# A nanobody against YeeF, followed variant by variant

The target is YeeF, a protein from Bacillota; the sequence shown may be just one of its domains.

Target sequence: MTEGGGVIKGREYSQHAMERMAPNTPQVRAELSRRAEKTAEQLGYKQGTQKYYEFCKKYVDPRNIPPSVIEDAIASTKPVAGKIVGTFVHETADVKVIVNANGKIVTVIPK

Starting nanobody, numbered sequentially along the chain shown: QVQLQESGGGLVQPGGSLRLSCAASGTIDSLLFMGWYRQAPGKERELVASIDDDGDTNYAESVEGRFTISRDNVKNTLYLQMNSLKPEDTAMYYCRDVLTGSWGQGTQVTVSS

Folding the sequences together gives this model.
């Protein structure tokens, strides 16, 4: 396992991608909520605003996403250049998967 | 461990432009949530602009429309394009990696005639 992440069937995943694959349990939701709120404040989002809510929702909604769904998204879509130079987006109705140029999964955003 | 180094600051007249850069090195996999902060003498450090791992951005109200944060994962560099600069923008500007809590050493921006 790489520091802060992992390897699944030969593909490298960041720690943050692995955390978003986590089971949807009260314990996981509470921890993700704590992390998202702390991060939102540090990024300047103001509690009570729509932007704060949208940021937190993006990172607090674990969906128990199995690796097969992530791999299917990559295999079944043509990547689109991401907003960050050097990243690429594979998006389906179920998931948005962001990879870098080496194919490492940087983040997984459930829909 | 992430190392952050800011550059691009300087003296500029009101209405001018500067582009700040923050070069990142070390354990850069943690560079998912980054921001630019500033501190004027006698004031608290405040957020100027931030960018998340999806590329979504957030700006302080005082700079929105004038400043643009962007990021290049090939060069591992965070940028702040500052246009229409005002004397109120005078401050030391810092780059931060939110997940590690690491700060750069800062670059001075001074806006005066």
């Amino acid at each position: 396992m790489t520091e802060g992440g992992g390897v699944i069937k030969g593909r490298e995943y960041s720690q943050h991608a692995m955390e978003r694959m986590a089971p949807n349990t009260p314990q996981v939701r509470a921890e993700l909520s704590r992390r998202a709120e702390k991060t939102a404040e540090q990024l300047g989002y103001k509690q009570g605003t729509q932007k704060y809510y949208e940021f937190c929702k993006k990172y607090v909604d674990p969906r128990n996403i199995p690796p097969s769904v992530i791999e299917d998204a990559i295999a079944s879509t043509k990547p689109v250049a991401g907003k960050i130079v050097g990243t690429f987006v594979h998006e389906t109705a179920d998931v948005k998967v962001i990879v870098n140029a080496n194919g490492k999964i940087v983040t997984v955003i459930p829909k | 461990q992430v190392q952050l180094q800011e550059s691009g600051g300087g003296l500029v007249q009101p209405g001018g432009s500067l582009r700040l850069s923050c070069a990142a090195s070390g354990t850069i996999d943690s560079l998912l949530f980054m921001g630019w902060y500033r501190q004027a003498p006698g004031k608290e450090r405040e957020l100027v602009a931030s960018i998340d791992d999806d590329g979504d951005t957030n700006y302080a109200e005082s700079v929105e429309g004038r400043f643009t944060i962007s990021r290049d994962n090939v060069k591992n560099t965070l940028y702040l394009q500052m246009n229409s600069l005002k004397p109120e923008d005078t401050a030391m500007y810092y780059c931060r990696d939110v997940l590690t809590g690491s700060w750069g050493q800062g670059t001075q921006v001074t806006v005066s005639s």

Everything here about structure or binding, good or bad, is a model's prediction; none of it has been measured in a laboratory.

1. We begin in CDR2 with S50R. In the parent sequence, Ser50 hydrogen-bonds through its side chain to the backbone of the target's Leu43 and rests against that same leucine. The mutation puts a long, positively charged side chain where a small polar one was. This variant is predicted to bind more weakly, so Ser50 stays. The model no longer settles on a reliable placement for the complex, so there are no new contacts to read. A likely reason is size: arginine is much bulkier than serine, and the space beside Leu43 may not accommodate it.

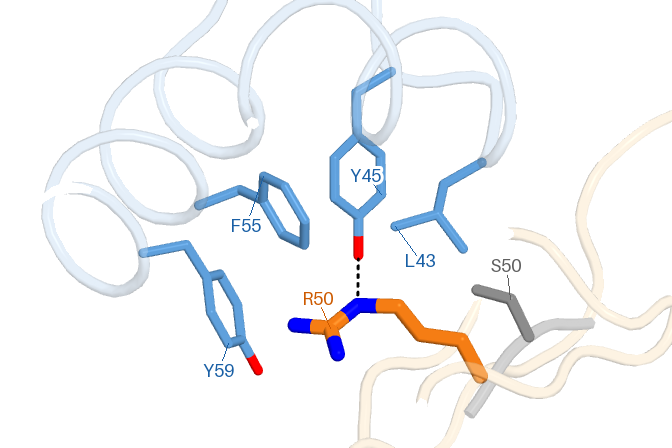
Close-up of S50R, with the old side chain in gray, the new one in orange, and the target's Leu43, Tyr45, Phe55 and Tyr59 in blue. Dashes in these pictures mark polar contacts in a single prediction; only those that persist from model to model count as bonds in the text.

2. Further along CDR2 is Asp56, and the mutation is D56S. The aspartate forms salt bridges with two target lysines, Lys58 and Lys83. Serine is smaller and still polar, but it carries no charge. The D56S variant is predicted to bind more weakly than the parent sequence, which therefore stands. Its pose is too uncertain to interpret. The simplest inference is electrostatic: a neutral serine cannot make a salt bridge with either lysine.

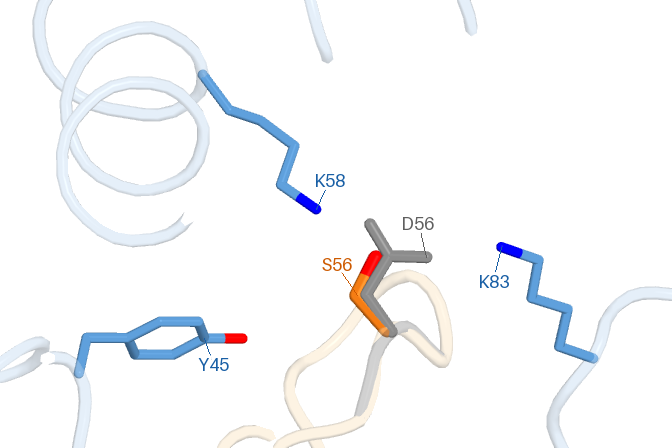
Close-up of D56S, laid onto the earlier design's pose, with the target's Tyr45, Lys58 and Lys83.

3. Now three mutations together: F33V + V98N + G101E. Phe33, in CDR1, packs against the target's Thr39, Leu43, Phe55 and Tyr59. Val98, in CDR3, packs against Gln42 and Leu43, while Gly101, also in CDR3, has no steady target contact. The combination is predicted to bind far more tightly, and all three mutations are carried forward. Val33 keeps Leu43 and Phe55, Asn98 sits against Thr39, and Glu101 only grazes Gln42. Nearby, the binder's Ser30 gains a hydrogen bond to Lys104, and Leu32 now packs on Tyr59. Tyr37 moves its hydrogen bond from the backbone of Gln42 to that of Leu43, and Leu47 lets go of Leu43 and Gly44. Perhaps the smaller valine lets the loop settle differently, but the three changes arrive together and none can claim the credit.

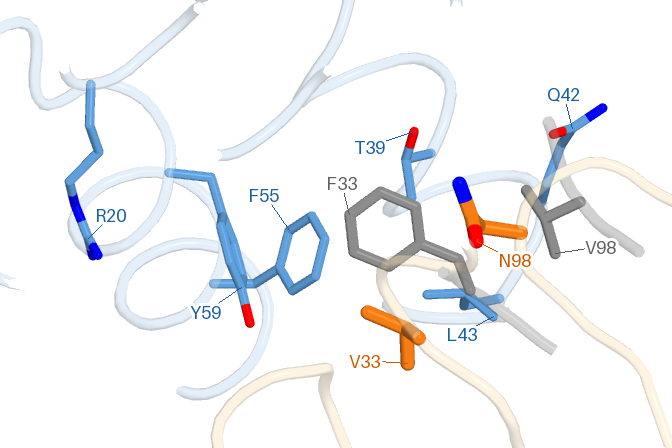
Close-up of F33V and V98N, with the target's Arg20, Thr39, Gln42, Leu43, Phe55 and Tyr59.

4. Back to CDR2, with S50T + D53F + G55T. In the new parent sequence, Ser50 merely brushes Tyr45. Asp53 hydrogen-bonds to His16 and packs on His16 and Thr107, and Gly55 lightly touches Lys83 and Ile84. The variant is predicted to bind far more weakly, and the parent sequence is kept. Oddly, the new residues look busy: Thr50 bonds to the backbone of Leu43 and packs on it, Phe53 packs on His16, Phe55, Lys58 and Tyr59, and Thr55 packs on Ile84. But the whole pose shifts. Ser30 loses its hydrogen bond to Lys104, Leu32 loses Tyr59, and Val33 trades Phe55 for Thr39. One plausible cost is polarity, since phenylalanine's side chain cannot replace Asp53's hydrogen bond to His16. The other two mutations may share the blame.

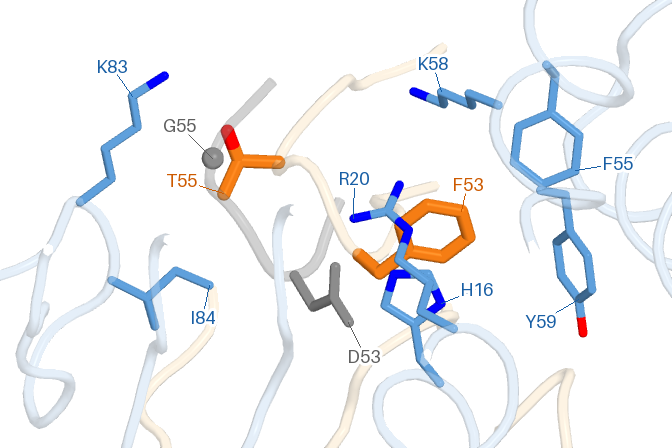
Close-up of D53F and G55T, with the target's His16, Arg20, Phe55, Lys58, Tyr59, Lys83 and Ile84.

5. A single mutation in CDR1 comes next: S30P. Ser30 holds a hydrogen bond to the target's Lys104. Proline swaps that hydroxyl for a compact, nonpolar ring. The result is predicted to bind far more weakly, so Ser30 remains. Pro30 does pack on Lys104 and Val106, and Asn98 picks up Leu43, yet neighboring Asp29 loses its hydrogen bond to Asn100. The likely reason is that proline's side chain has no group with which to restore the hydrogen bond to Lys104.

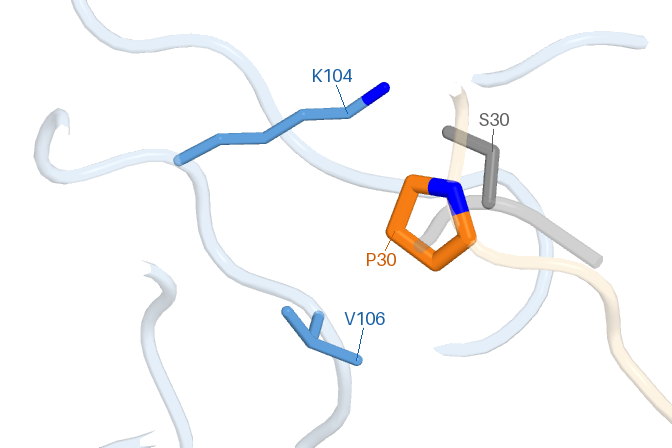
Close-up of S30P, with the target's Lys104 and Val106.

6. Here acids enter or lengthen at three positions: L32D + D53E + D54E. Leu32, in CDR1, packs on the target's His16 and Tyr59. Asp53 has its hydrogen bond to His16 and its packing on His16 and Thr107. Asp54, beside it in CDR2, forms a salt bridge with Lys58 and packs on Ile109. Together the mutations give a variant predicted to bind far more weakly, and none is kept. The model offers no dependable pose. L32D is a reasonable suspect, because a charged side chain is a poor replacement for a greasy one that packs on aromatic rings, but nothing here separates it from the two longer acids.

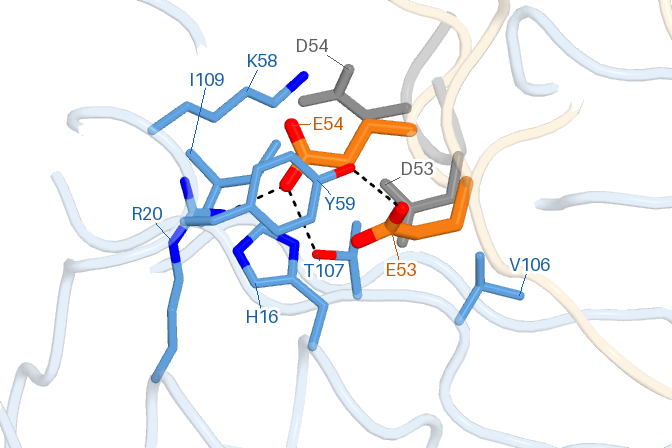
Close-up of D54E and D53E, with the target's His16, Arg20, Lys58, Tyr59, Val106, Thr107 and Ile109.

7. We return to position 56 with D56E. As before, Asp56 bridges Lys58 and Lys83. Glutamate keeps the negative charge and adds length. Even so, this variant is predicted to bind more weakly, and aspartate holds its place. Glu56 retains the salt bridge with Lys58 but not the one with Lys83. Since the charge is unchanged, the extra length is the likely culprit.

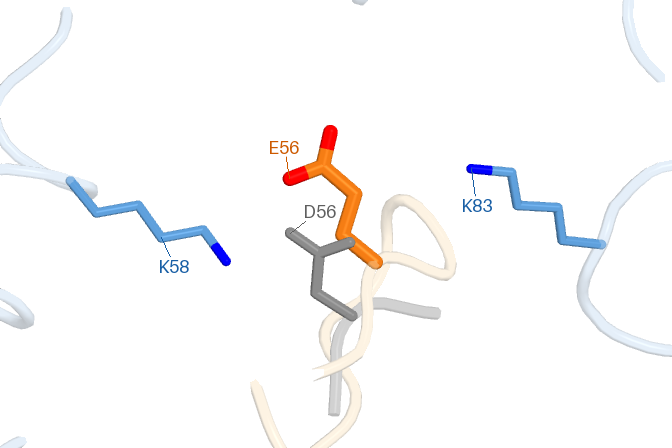
Close-up of D56E, with the target's Lys58 and Lys83.

8. The next variant is D52N + D54L + E101D. Asp52, in CDR2, forms a salt bridge with Lys58, and also hydrogen-bonds to and packs on Tyr59. Asp54 has its own salt bridge with Lys58 and its packing on Ile109, while Glu101 just skims Gln42. Predicted binding is far weaker, and the parent sequence continues unchanged. With no trustworthy pose, the contacts cannot tell us why. Chemistry suggests one contributor: asparagine resembles aspartate in shape but is neutral, so it cannot keep the salt bridge with Lys58.

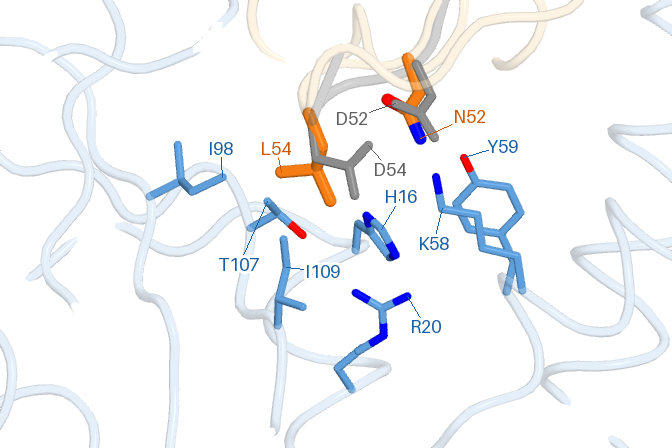
Close-up of D54L and D52N, laid onto the earlier design's pose, with the target's His16, Arg20, Lys58, Tyr59, Ile98, Thr107 and Ile109.

9. Two loops change at once in D29Y + S50W + D53R. Asp29, in CDR1, hydrogen-bonds to the target's Asn100 and forms a salt bridge with Lys104. Ser50 is still only brushing Tyr45, and Asp53 still holds His16 and packs on Thr107. This variant, too, is predicted to bind far more weakly, and it is set aside. Its pose is unreliable. Tyrosine at 29 cannot supply the negative charge that pairs with Lys104, which may be part of the story, though the large tryptophan and the reversed charge at 53 are tested in the same breath.

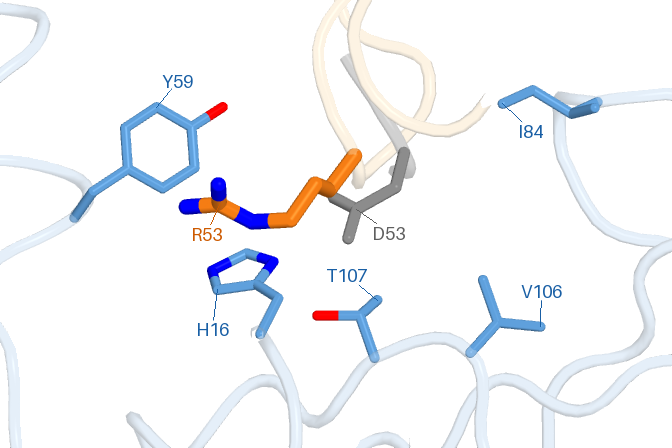
Close-up of D53R, laid onto the earlier design's pose, with the target's His16, Tyr59, Ile84, Val106 and Thr107.

10. At the far end of CDR2 we test N58D alone. Asn58 makes only slight contact with the target's Lys51. The mutation barely changes the side chain's size but gives it a negative charge. The variant is predicted to bind more tightly, and Asp58 joins the parent sequence. It now forms a salt bridge with Lys51, packs on it, and hydrogen-bonds to Tyr45. With size nearly constant, the added charge beside a lysine is the natural explanation.

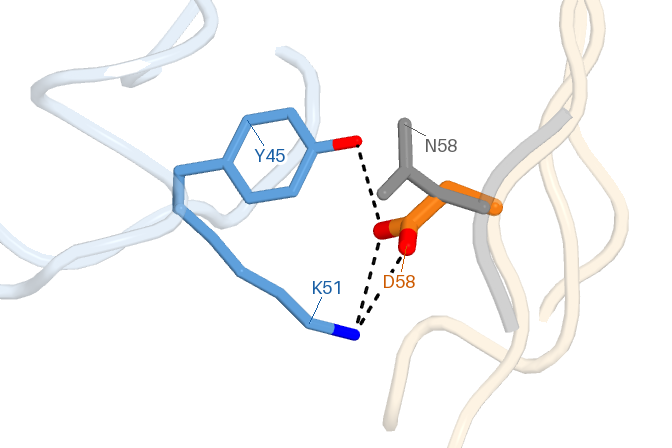
Close-up of N58D, with the target's Tyr45 and Lys51.

11. Next come three mutations in three loops: S30E + D54S + R96K. Ser30 hydrogen-bonds to Lys104. Asp54 now packs on Ile109, with no salt bridge listed in this parent sequence. Arg96, in CDR3, hydrogen-bonds to the backbone of Gln42. The combination is predicted to bind more tightly, so all three mutations are carried forward. Glu30 forms a salt bridge with Lys104, hydrogen-bonds to the backbone of Gln15 and packs on Ser14. Ser54 lightly touches Lys83, Ile84, Ile98, Thr107 and Ile109, and Lys96 preserves the bond to Gln42's backbone. Arg71, in the framework, also gains a backbone-to-backbone hydrogen bond with Val85. Glu30's new charge pairing is an attractive explanation, but the mutations are not separated.

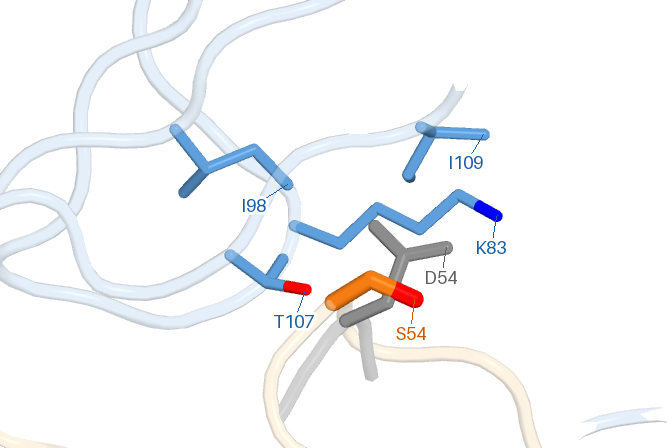
Close-up of D54S, with the target's Lys83, Ile98, Thr107 and Ile109.

12. One mutation in CDR3: N98Y. Asn98 packs on the target's Thr39 and Leu43, and tyrosine would bring a much larger aromatic side chain to the same place. This variant is predicted to bind more weakly, and asparagine stays. Tyr98 packs on the same two residues, while Asp53 loses its packing on His16. So the extra bulk wins no new partner, and it may disturb its surroundings, but the contacts explain the result only in part.

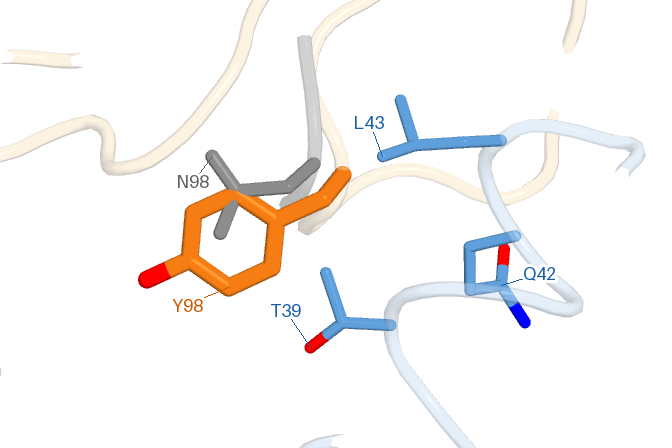
Close-up of N98Y, with the target's Thr39, Gln42 and Leu43.

13. CDR2 again, with S50A + S54R + D56Y. Ser50 grazes Tyr45, Ser54 lightly touches its five neighbors, and Asp56 bridges Lys58 and Lys83. The trio is predicted to bind far more weakly, leaving the parent sequence as it was. Ala50 still grazes Tyr45. Arg54 packs on Lys58, Ile98, Thr107 and Ile109, but lies close to the like charges of Arg20 and Lys58. Tyr56 barely reaches Lys58. Charge is the probable theme, with a positive group added and a negative one removed near target lysines, although the shares cannot be divided.

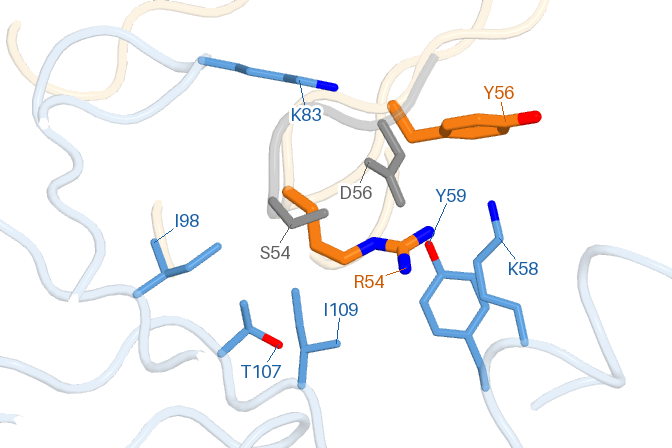
Close-up of S54R and D56Y, with the target's Lys58, Tyr59, Lys83, Ile98, Thr107 and Ile109.

14. The next combination is D29R + V33Y + K96Y. Asp29 pairs with Asn100 and Lys104, Val33 packs on Leu43 and Phe55, and Lys96 bonds to the backbone of Gln42. The variant is predicted to bind far more weakly, and nothing is carried over. Tyr33 actually touches more, packing on Thr39, Leu43, Phe55 and Tyr59, and Tyr96 packs on Gln42. Arg29, however, only grazes Lys104, and Asp52 loses its contacts with Tyr59. Placing a positive arginine near a positive lysine is a likely part of the cost.

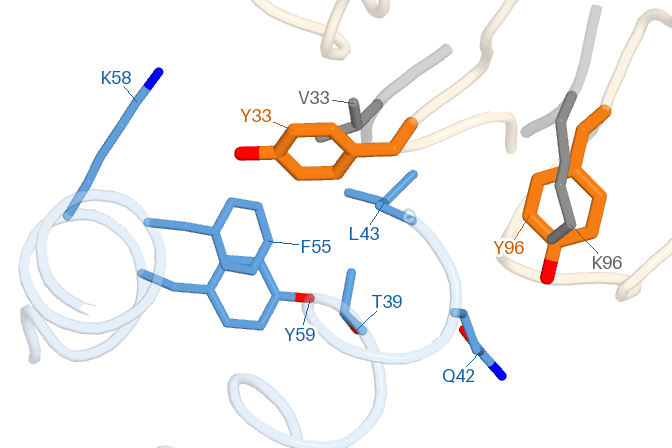
Close-up of V33Y and K96Y, with the target's Thr39, Gln42, Leu43, Phe55, Lys58 and Tyr59.

15. Consider D29N + S54F + K96M. The parent residues are in familiar roles: Asp29 on Asn100 and Lys104, Ser54 in light contact around Ile109, and Lys96 on Gln42's backbone. Once more, predicted binding is far weaker, and the parent sequence stays. No pose is firm enough to describe. Asn29 is close to aspartate in size but lacks the charge for a salt bridge with Lys104; the two greasy replacements could matter as well.

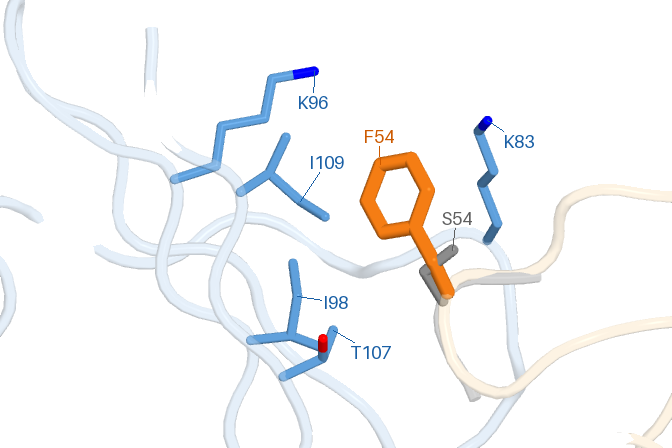
Close-up of S54F, with the target's Lys83, Lys96, Ile98, Thr107 and Ile109.

16. Finally, D29F + G55D + N98I. Asp29 has the same two partners, Gly55 lightly touches Lys83 and Ile84, and Asn98 packs on Thr39 and Leu43. The variant is predicted to bind far more weakly and is not adopted. The model again gives no settled pose. Phenylalanine can replace neither the salt bridge nor the hydrogen bond of Asp29, which is one likely loss among three untangled changes.

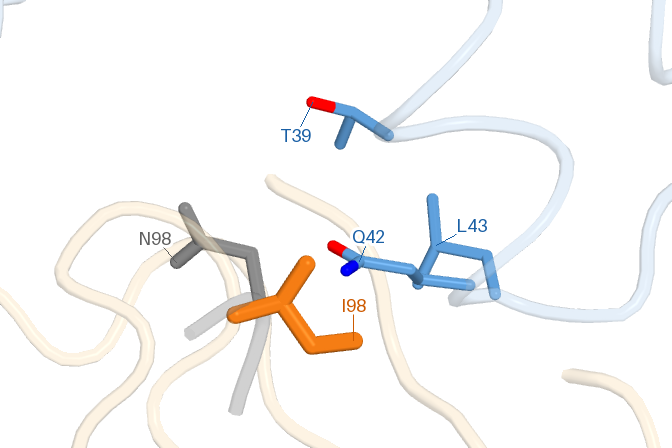
Close-up of N98I, with the target's Thr39, Gln42 and Leu43.

The overall best is therefore the variant from paragraph 11, which combines F33V + V98N + G101E + N58D + S30E + D54S + R96K. It is predicted to bind far more tightly than the starting nanobody.

Final nanobody: QVQLQESGGGLVQPGGSLRLSCAASGTIDELLVMGWYRQAPGKERELVASIDDSGDTDYAESVEGRFTISRDNVKNTLYLQMNSLKPEDTAMYYCKDNLTESWGQGTQVTVSS

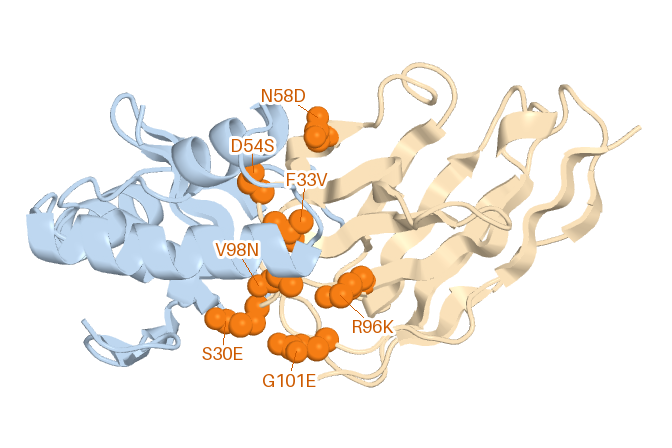
The whole final complex, with the target in pale blue, the binder in pale orange, and the side chains that differ from the start as orange spheres.

What does this target want from a binder? Above all, the predictions favor negative charge placed opposite its lysines. Asp58 facing Lys51 is the clearest case, because it was tested alone. Asp56 suits Lys58 and Lys83, and both losing its charge and lengthening it weaken predicted binding. Asp29 and Glu30 face Lys104, and Asp52 faces Lys58. Every replacement of Asp29 fares badly, but always in company, and Glu30's benefit is likewise not isolated. Proline at 30 is a clearer warning.

Between those charges, the predictions favor modest, well-matched side chains. Leu32 packs on His16 and Tyr59, Val33 on Leu43 and Phe55, and Asn98 on Thr39 and Leu43. Tyrosine at 98 is disfavored on its own; at 33 it fails only within a combination. Asp53 serves His16 and Thr107, and no replacement tried there helps. Small residues look safest at 50, 54 and 55, with firm single-mutation evidence only against arginine at 50. Lys96 keeps a useful bond to Gln42's backbone, while framework residues Arg71 and Asn73 pair with the backbone of Val85.

What to avoid, then, is positive charge near the lysines, the loss of an acid that already has a partner, and bulk added for its own sake. Several variants here gain contacts and are still predicted to bind more weakly, so a longer list of contacts is not by itself a better interface.